# A nanobody against a bacterial glyoxalase family protein

The target is a bacterial protein of the glyoxalase family, and the sequence used may cover only one domain. The site combines largely hydrophobic strand residues with a loop carrying acidic side chains, bordered by helical residues. The binder is a 113-residue nanobody (VHH).

Target sequence: MLKKLWCNMMVADVNKAIEFYADVLGFQHVMSVPMGAEEVLFQHDRNKVLVYALIKNGDIELMLQEQKSLRENIPAFADSADISSSAVLYFEVDDLETLAARLKTQCEVVRDLHDTFYGMKEFYVKDLNGYVLGFAQPAAR

Starting binder: DVQLQASGGGSVQAGGSLRLSCVASQNISDFYLLGWYRQVPGSQRERVALIIFFLTGYAGSVEGRFTISRDNAKNSIYLQMNNLKPEDSAVYYCRAGNENAYWGQGTQVTVSS

Structure prediction before any mutation:
């Protein structure tokens, strides 16, 4: 029985990832952990080297983990040279056109705003580590 | 309101072992942070060991000798303390929580030389 899903994203720099998701998608810092797991920070302190963070936007939570730490935790990642994924983070959003206009100035666009045959308007970008983020809204009739 | 009940302290000779237990009044899987701290009279509480999700961290002075663990089914946090030294003597407090911290009442550990 599944209770909750957290996507744990491998990132090169946890501080930069927190700032990217805050500035670009309005995520809020929930907590972070400095190197050595000496404490939990409930306010973002960019002067600390972070190993982990939890961020949220509404009910959507993402986990960010520094790449050396995650490779040590998960043996399957130990030999991976690059941060990469064949999965897309796909968000249903309000007012996609406003969001897309803003994101075009901040992110590498992977696929520009378009309508799909299944009734969605979509827009895709890459984040700072190359993860593909998709955004969708039901197409207007 | 979360209540934490610490136990397992006592007196032991240097080189000995003790296992501390802390039982929570609610489900500990709800908390980002679980941990053990210690305090010598006249000093501030210091971190001994933390579990933060899947991460663990230890004070340098206890690394390799102490092991923190949890049992969600028993709502319990443990500290296995091996190769104890006189400088480990303190009141040990368990901690749980997210932004708000909840503390146990403490359990005394005394290590004789």
């Amino acid at each position: 029985m599944l209770k909750k899903l957290w996507c744990n994203m491998m990132v090169a720099d946890v501080n930069k990832a927190i700032e990217f998701y805050a500035d670009v998608l309005g995520f809020q810092h929930v907590m972070s952990v400095p190197m050595g797991a000496e404490e939990v920070l409930f306010q973002h302190d960019r002067n600390k080297v972070l190993v982990y963070a939890l961020i949220k936007n509404g009910d959507i939570e993402l986990m960010l983990q520094e790449q050396k730490s995650l490779r040590e935790n998960i043996p399957a990642f130990a030999d991976s040279a690059d941060i990469s994924s064949s999965a897309v983070l796909y968000f249903e959003v309000d007012d996609l056109e406003t969001l897309a206009a803003r994101l075009k100035t901040q992110c590498e666009v992977v696929r520009d705003l378009h309508d799909t045959f299944y009734g969605m308007k979509e827009f895709y970008v890459k984040d700072l580590n190359g993860y593909v983020l998709g955004f969708a809204q039901p197409a207007a009739r | 309101d979360v209540q934490l009940q610490a136990s397992g302290g006592g007196s032991v000779q240097a080189g000995g072992s003790l296992r501390l237990s802390c039982v929570a009044s609610q489900n500990i899987s709800d908390f980002y942070l679980l941990g053990w701290y210690r305090q010598v009279p006249g000093s501030q509480r210091e971190r001994v060991a933390l579990i933060i999700f899947f991460l663990t961290g230890y004070a340098g002075s206890v690394e390799g000798r102490f092991t923190i663990s949890r049992d969600n089914a028993k709502n319990s946090i443990y500290l296995q303390m091996n190769n104890l030294k006189p400088e480990d003597s303190a009141v040990y407090y368990c901690r749980a929580g997210n932004e708000n911290a909840y503390w146990g009442q403490g359990t005394q550990v005394t290590v004789s030389s």

All structures and outcomes here come from computation, and no affinity is measured. Numbering is sequential along each chain and follows no antibody scheme. Each candidate is made from the current lead, the best design up to that point, and compared with it. Changes always refer to binder residues.

## CDR2 and CDR3 at the target's aromatic residues

The first candidate combines p.Phe53Met in CDR2 with p.Glu99Arg in CDR3, and is predicted to bind better than the starting design. Phe53 lies against target Met31, Tyr52 and Leu54, whereas methionine keeps only Tyr52. Arg99 retains the glutamate's contact with target Phe42 and adds a hydrogen bond to its backbone, while binder Arg47 loses one to the backbone of target Glu38. Neither change can be credited alone, and both are carried forward.

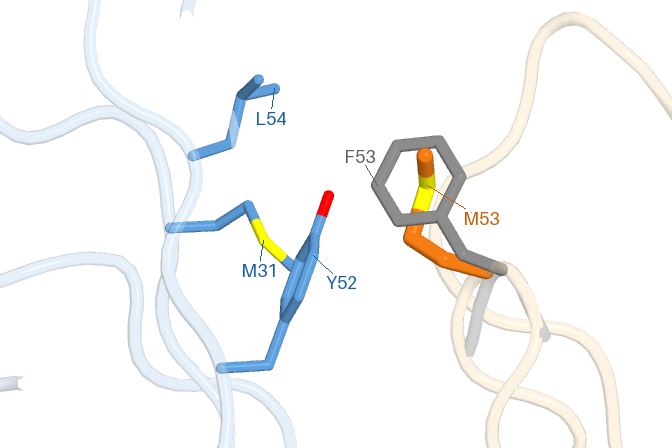
The p.Phe53Met change beside target Met31, Tyr52 and Leu54, with the old side chain gray, the new one orange and target residues blue. These views use one predicted model apiece and draw its polar contacts as dashes; the text goes by what most predictions agree on, which may be fewer bonds.

For p.Asn98Ile in CDR3, the predicted outcome is a loss of engagement. Isoleucine adds target Val40 to the asparagine's contact with Phe42, but binder Tyr32 leaves target Val30, Met31 and Leu54. The branched side chain may gain its local contact at the expense of the fit in CDR1.

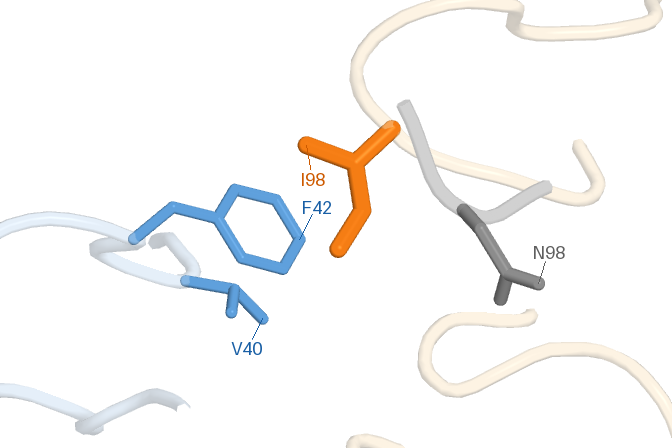
The p.Asn98Ile change near target Val40 and Phe42, with the old binder laid onto the new pose.

With p.Phe54Pro in CDR2, computed affinity declines from the current lead. Phenylalanine reaches target Tyr52, Met63 and Gln65. Proline gives up Gln65, and binder Ile52 loses target Ala37 and Glu39. Its shorter reach and constrained backbone probably suit this loop less well.

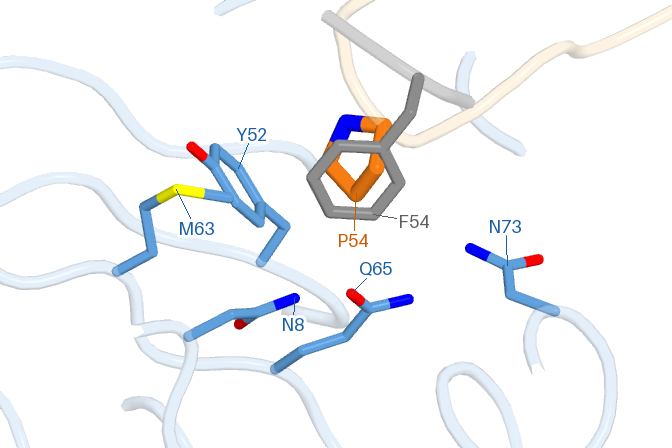
The p.Phe54Pro change among target Asn8, Tyr52, Met63, Gln65 and Asn73.

The sequence containing p.Asn98Ser is expected to bind about as tightly as the current lead, which stays in place. Serine touches target Val40 as well as Phe42. Meanwhile, binder Tyr32 loses target Val30 and Leu54, and Arg99 loses its hydrogen bond to the Phe42 backbone. Another small polar residue seems tolerable despite these shifts.

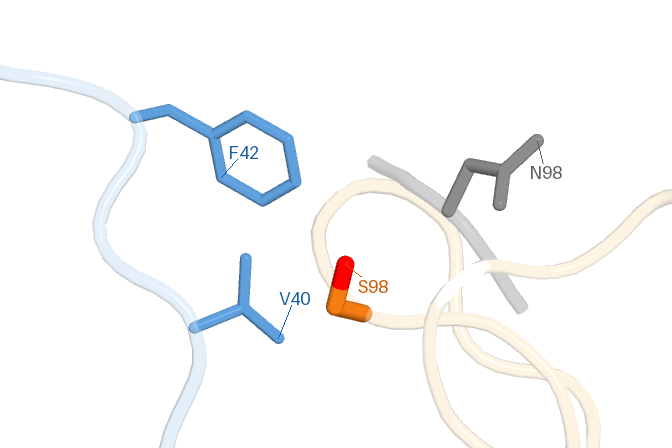
The p.Asn98Ser change near target Val40 and Phe42, with the old binder laid onto the new pose.

Introducing p.Arg99Pro makes the binder worse in the prediction. Proline still rests on target Phe42 but has no donor to replace the arginine's hydrogen bond to that residue's backbone. Binder Tyr32 also loses Phe42, so the cost may extend beyond the missing bond.

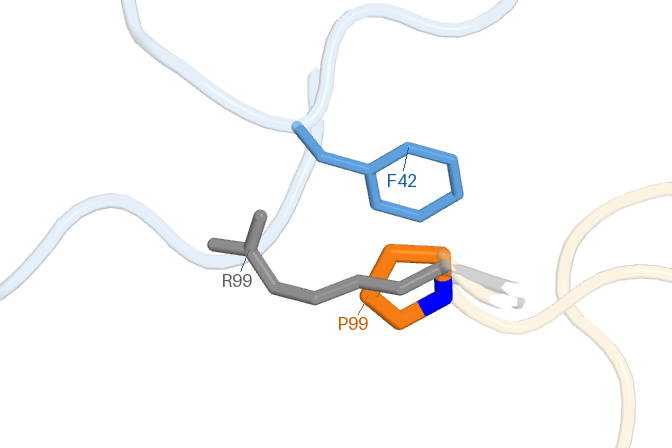
The p.Arg99Pro change beside target Phe42.

## CDR2 along the acidic loop and neighboring strands

The modelled outcome of p.Leu50Tyr is a large loss. Leu50 sits against target Glu38, but with tyrosine the complex cannot be placed reliably, so its contacts are unknown. The bulkier ring may not fit beside the target loop.

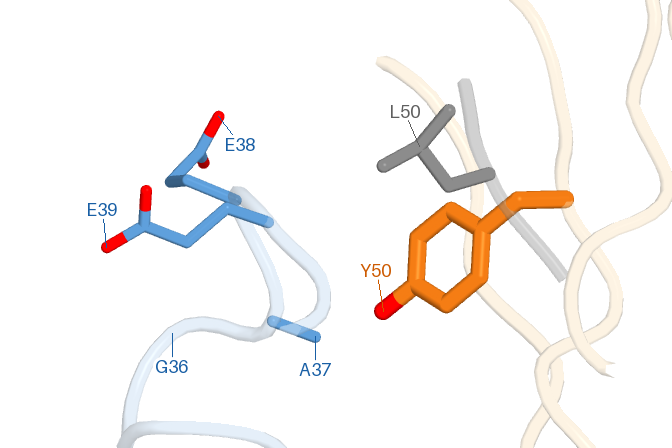
The p.Leu50Tyr change near target Gly36, Ala37, Glu38 and Glu39.

Predicted affinity also falls steeply with p.Leu50Gly. Without a side chain, the position loses Glu38 and makes no consistent contact with the target. Together with the tyrosine result, this suggests a need for a medium-sized side chain, perhaps to meet the nonpolar stem of the glutamate.

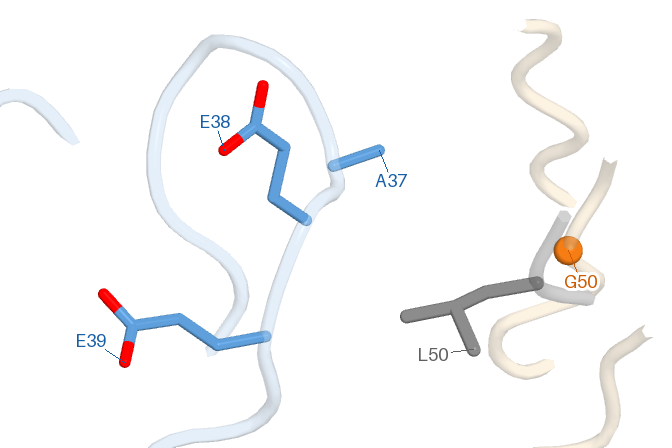
The p.Leu50Gly change near target Ala37, Glu38 and Glu39.

The candidate with p.Leu55Arg is expected to bind far more loosely. Leu55 nestles against target Val33 and Tyr52, while the arginine version yields no dependable binding arrangement. A long, charged side chain is plausibly a poor match for this hydrophobic patch, even with glutamates elsewhere in the site.

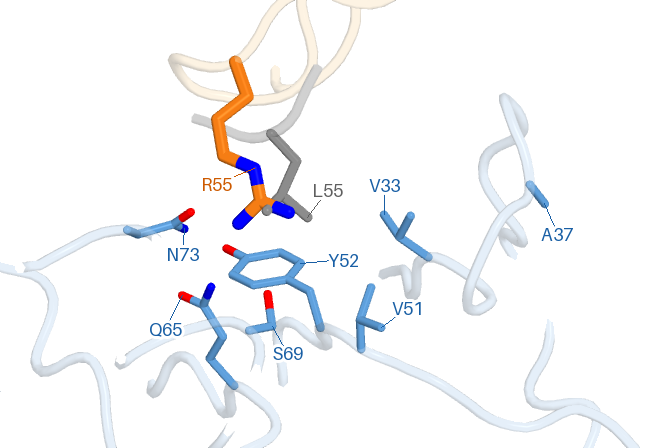
The p.Leu55Arg change among target Val33, Ala37, Val51, Tyr52, Gln65, Ser69 and Asn73.

## CDR1 and CDR3 around target Phe42

In CDR1, p.Tyr32Phe leaves predicted binding essentially unchanged and is not adopted. Both rings contact target Val30, Met31, Phe42 and Leu54. The tyrosine hydroxyl therefore appears to add little on this nonpolar surface.

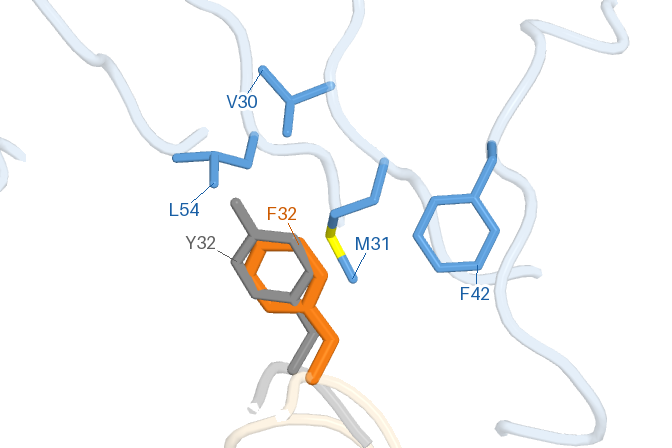
The p.Tyr32Phe change among target Val30, Met31, Phe42 and Leu54.

For p.Asn98Trp, the computed outcome is a large loss of engagement. Asparagine's contact with target Phe42 gives way to a complex whose arrangement is uncertain. Crowding is a possible cause, since serine is tolerated, isoleucine is worse and the much larger tryptophan is worse still.

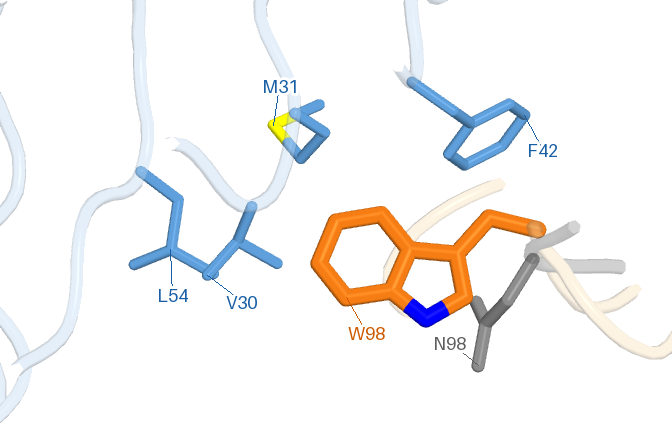
The p.Asn98Trp change near target Val30, Met31, Phe42 and Leu54.

## Glycine and side-chain size in CDR2 and CDR3

With p.Gly57Ser in CDR2, predicted affinity improves on the current lead. Glycine only grazes target Gly36 and Ala37, whereas serine settles against Ala37 and hydrogen-bonds to its backbone. A short polar side chain seems well matched to the loop's exposed backbone. This candidate becomes the current lead.

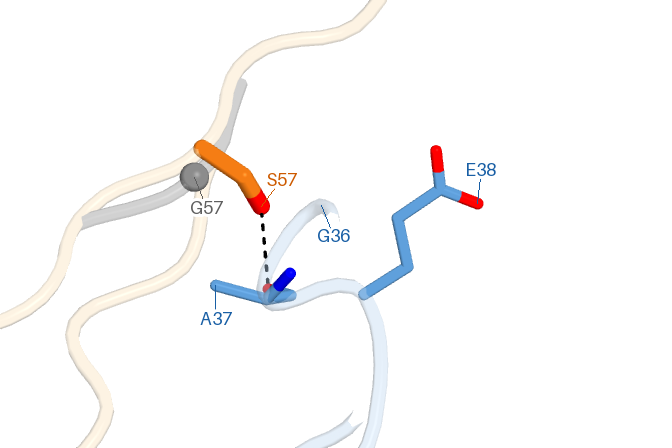
The p.Gly57Ser change beside target Gly36, Ala37 and Glu38.

The sequence containing p.Asn98Gly is predicted to bind more loosely. Asparagine lies against target Phe42, which glycine scarcely reaches, and the CDR3 backbone may also become more flexible. Across the variants tried, position 98 appears to prefer a small polar side chain to either none or a bulky hydrophobic one.

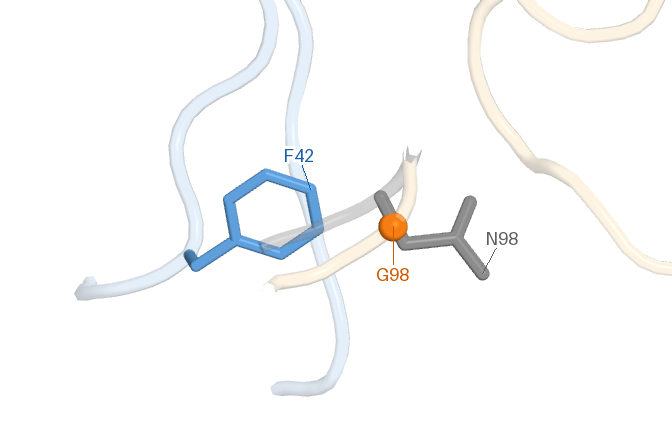
The p.Asn98Gly change beside target Phe42.

One position earlier, p.Gly97Leu makes the binder better in the prediction. Glycine has no lasting contact with the target, while leucine reaches Val40 and Phe42. Covering this hydrophobic pair apparently outweighs the contacts lost elsewhere: binder Tyr32 leaves target Val30 and Leu54, and binder Phe54 leaves target Gln65. The change is carried forward.

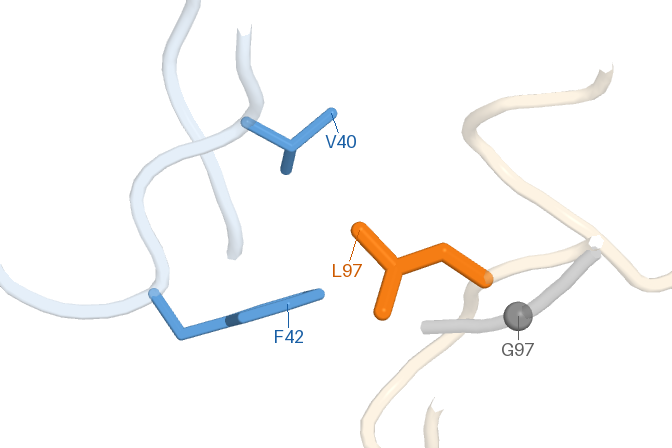
The p.Gly97Leu change beside target Val40 and Phe42.

## The strand-facing positions and CDR3

The predicted outcome of p.Tyr32Lys is a loss. Tyrosine now touches target Met31 and Phe42, and lysine keeps only Phe42. Binder Phe54 regains target Gln65, but Leu55 loses target Ala37. Given that phenylalanine is tolerated, a flexible, charged chain probably covers this surface less well than a ring.

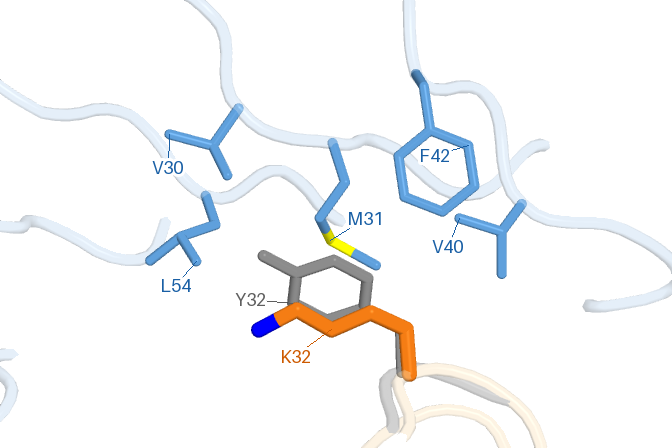
The p.Tyr32Lys change among target Val30, Met31, Val40, Phe42 and Leu54.

Combining p.Phe54Pro with p.Arg99Gly gives a large decline in computed affinity. Position 54 trades target Met63 for Tyr52, and position 99 goes from resting on target Phe42 to brushing it. Binder Ile52 also loses target Glu39, and Met53 loses target Tyr52. Proline at 54 is unfavorable alone in an earlier lead, but the share of each change here cannot be separated.

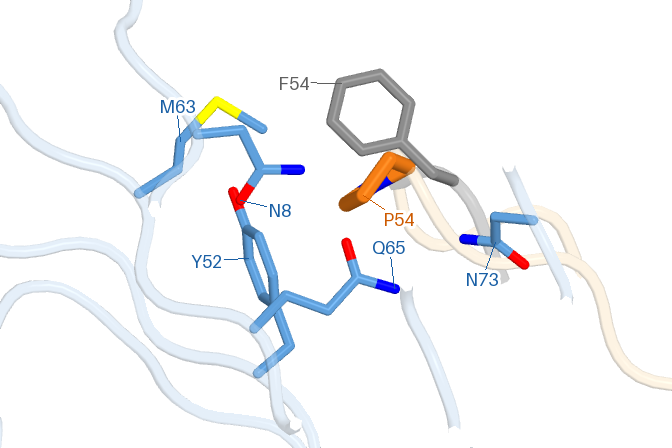
The p.Phe54Pro change of this pair, among target Asn8, Tyr52, Met63, Gln65 and Asn73.

The candidate with p.Met53Ile is expected to bind with much the same tightness, and the current lead keeps methionine. Both side chains contact target Tyr52, suggesting that either aliphatic shape can meet its ring.

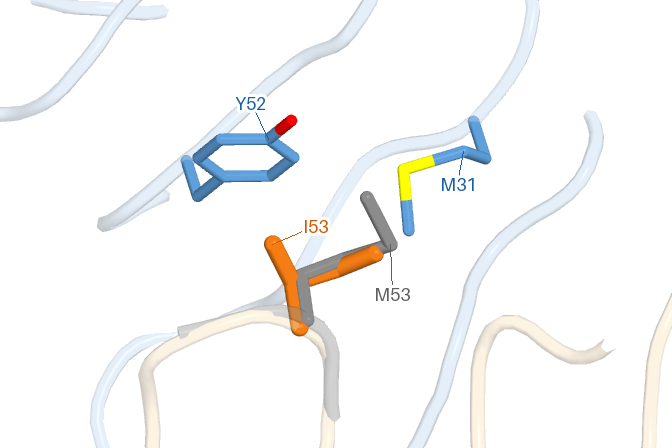
The p.Met53Ile change near target Met31 and Tyr52.

Together, p.Tyr32Leu and p.Phe54Tyr make predicted binding far worse. Leu32 keeps the contacts with target Met31 and Phe42. Tyr54 keeps target Met63 and adds hydrogen bonds to Asn8 and Gln65. However, binder Leu55 moves from target Val33 and Ala37 to Tyr52, and binder Ile52 loses target Glu39. A shift of CDR2 may offset the new bonds, though neither change is tested alone.

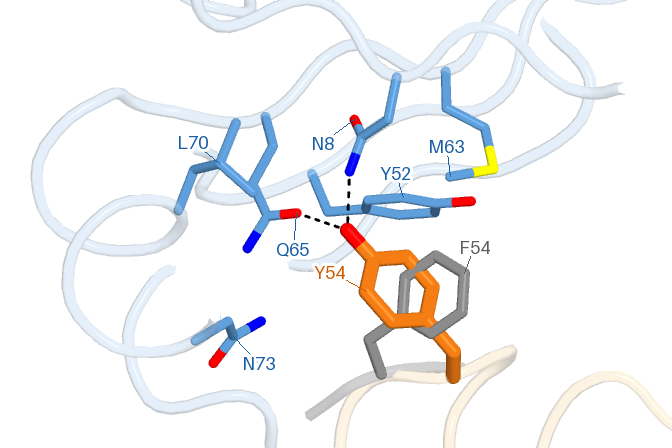
The p.Phe54Tyr change of this pair, among target Asn8, Tyr52, Met63, Gln65, Leu70 and Asn73.

## The assembled interface

The best design overall carries p.Phe53Met, p.Gly57Ser, p.Gly97Leu and p.Glu99Arg. It is predicted to bind far better than the starting design, and its interface is modelled with confidence.

Final binder: DVQLQASGGGSVQAGGSLRLSCVASQNISDFYLLGWYRQVPGSQRERVALIIMFLTSYAGSVEGRFTISRDNAKNSIYLQMNNLKPEDSAVYYCRALNRNAYWGQGTQVTVSS

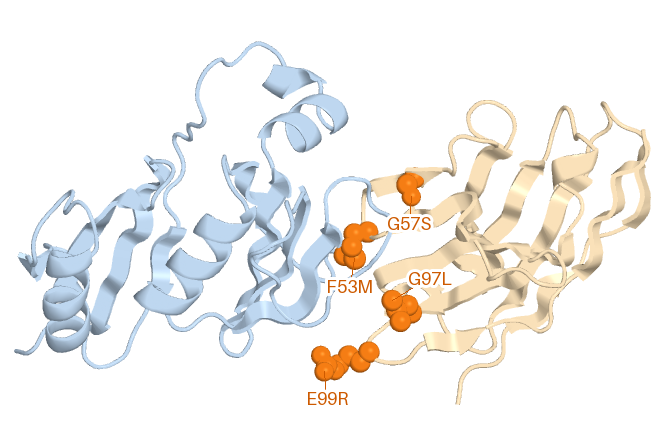
The whole final complex, with the target pale blue, the binder pale orange and side chains that differ from the start as orange spheres.

## What the target wants from a binder

The predictions favor hydrophobic cover of target Met31, Val40 and Phe42. That means an aromatic ring at binder position 32 and leucine at 97, alongside the untested Leu33. Position 98 does best with asparagine or serine. Arginine at 99 lies against Phe42 and fares better than proline, although its advantage over the original glutamate is never isolated.

In CDR2, they favor leucine at 50 against target Glu38, methionine or isoleucine at 53 against Tyr52, phenylalanine at 54 against Met63, and leucine at 55 against Val33 and Ala37. Serine at 57 supplies a hydrogen bond to the Ala37 backbone. Binder Ile52 spans target Val33, Ala37, Glu39 and Val40, and framework Arg47 forms a salt bridge with Glu38, but neither position is varied.

The predictions disfavor lysine at 32, arginine at 55, tyrosine or glycine at 50, proline at 54 or 99, and glycine or bulky hydrophobic residues at 98. Added contacts are not enough by themselves: the favored designs gain them while CDR2 stays seated against the target loop and the ring at 32 stays on Met31.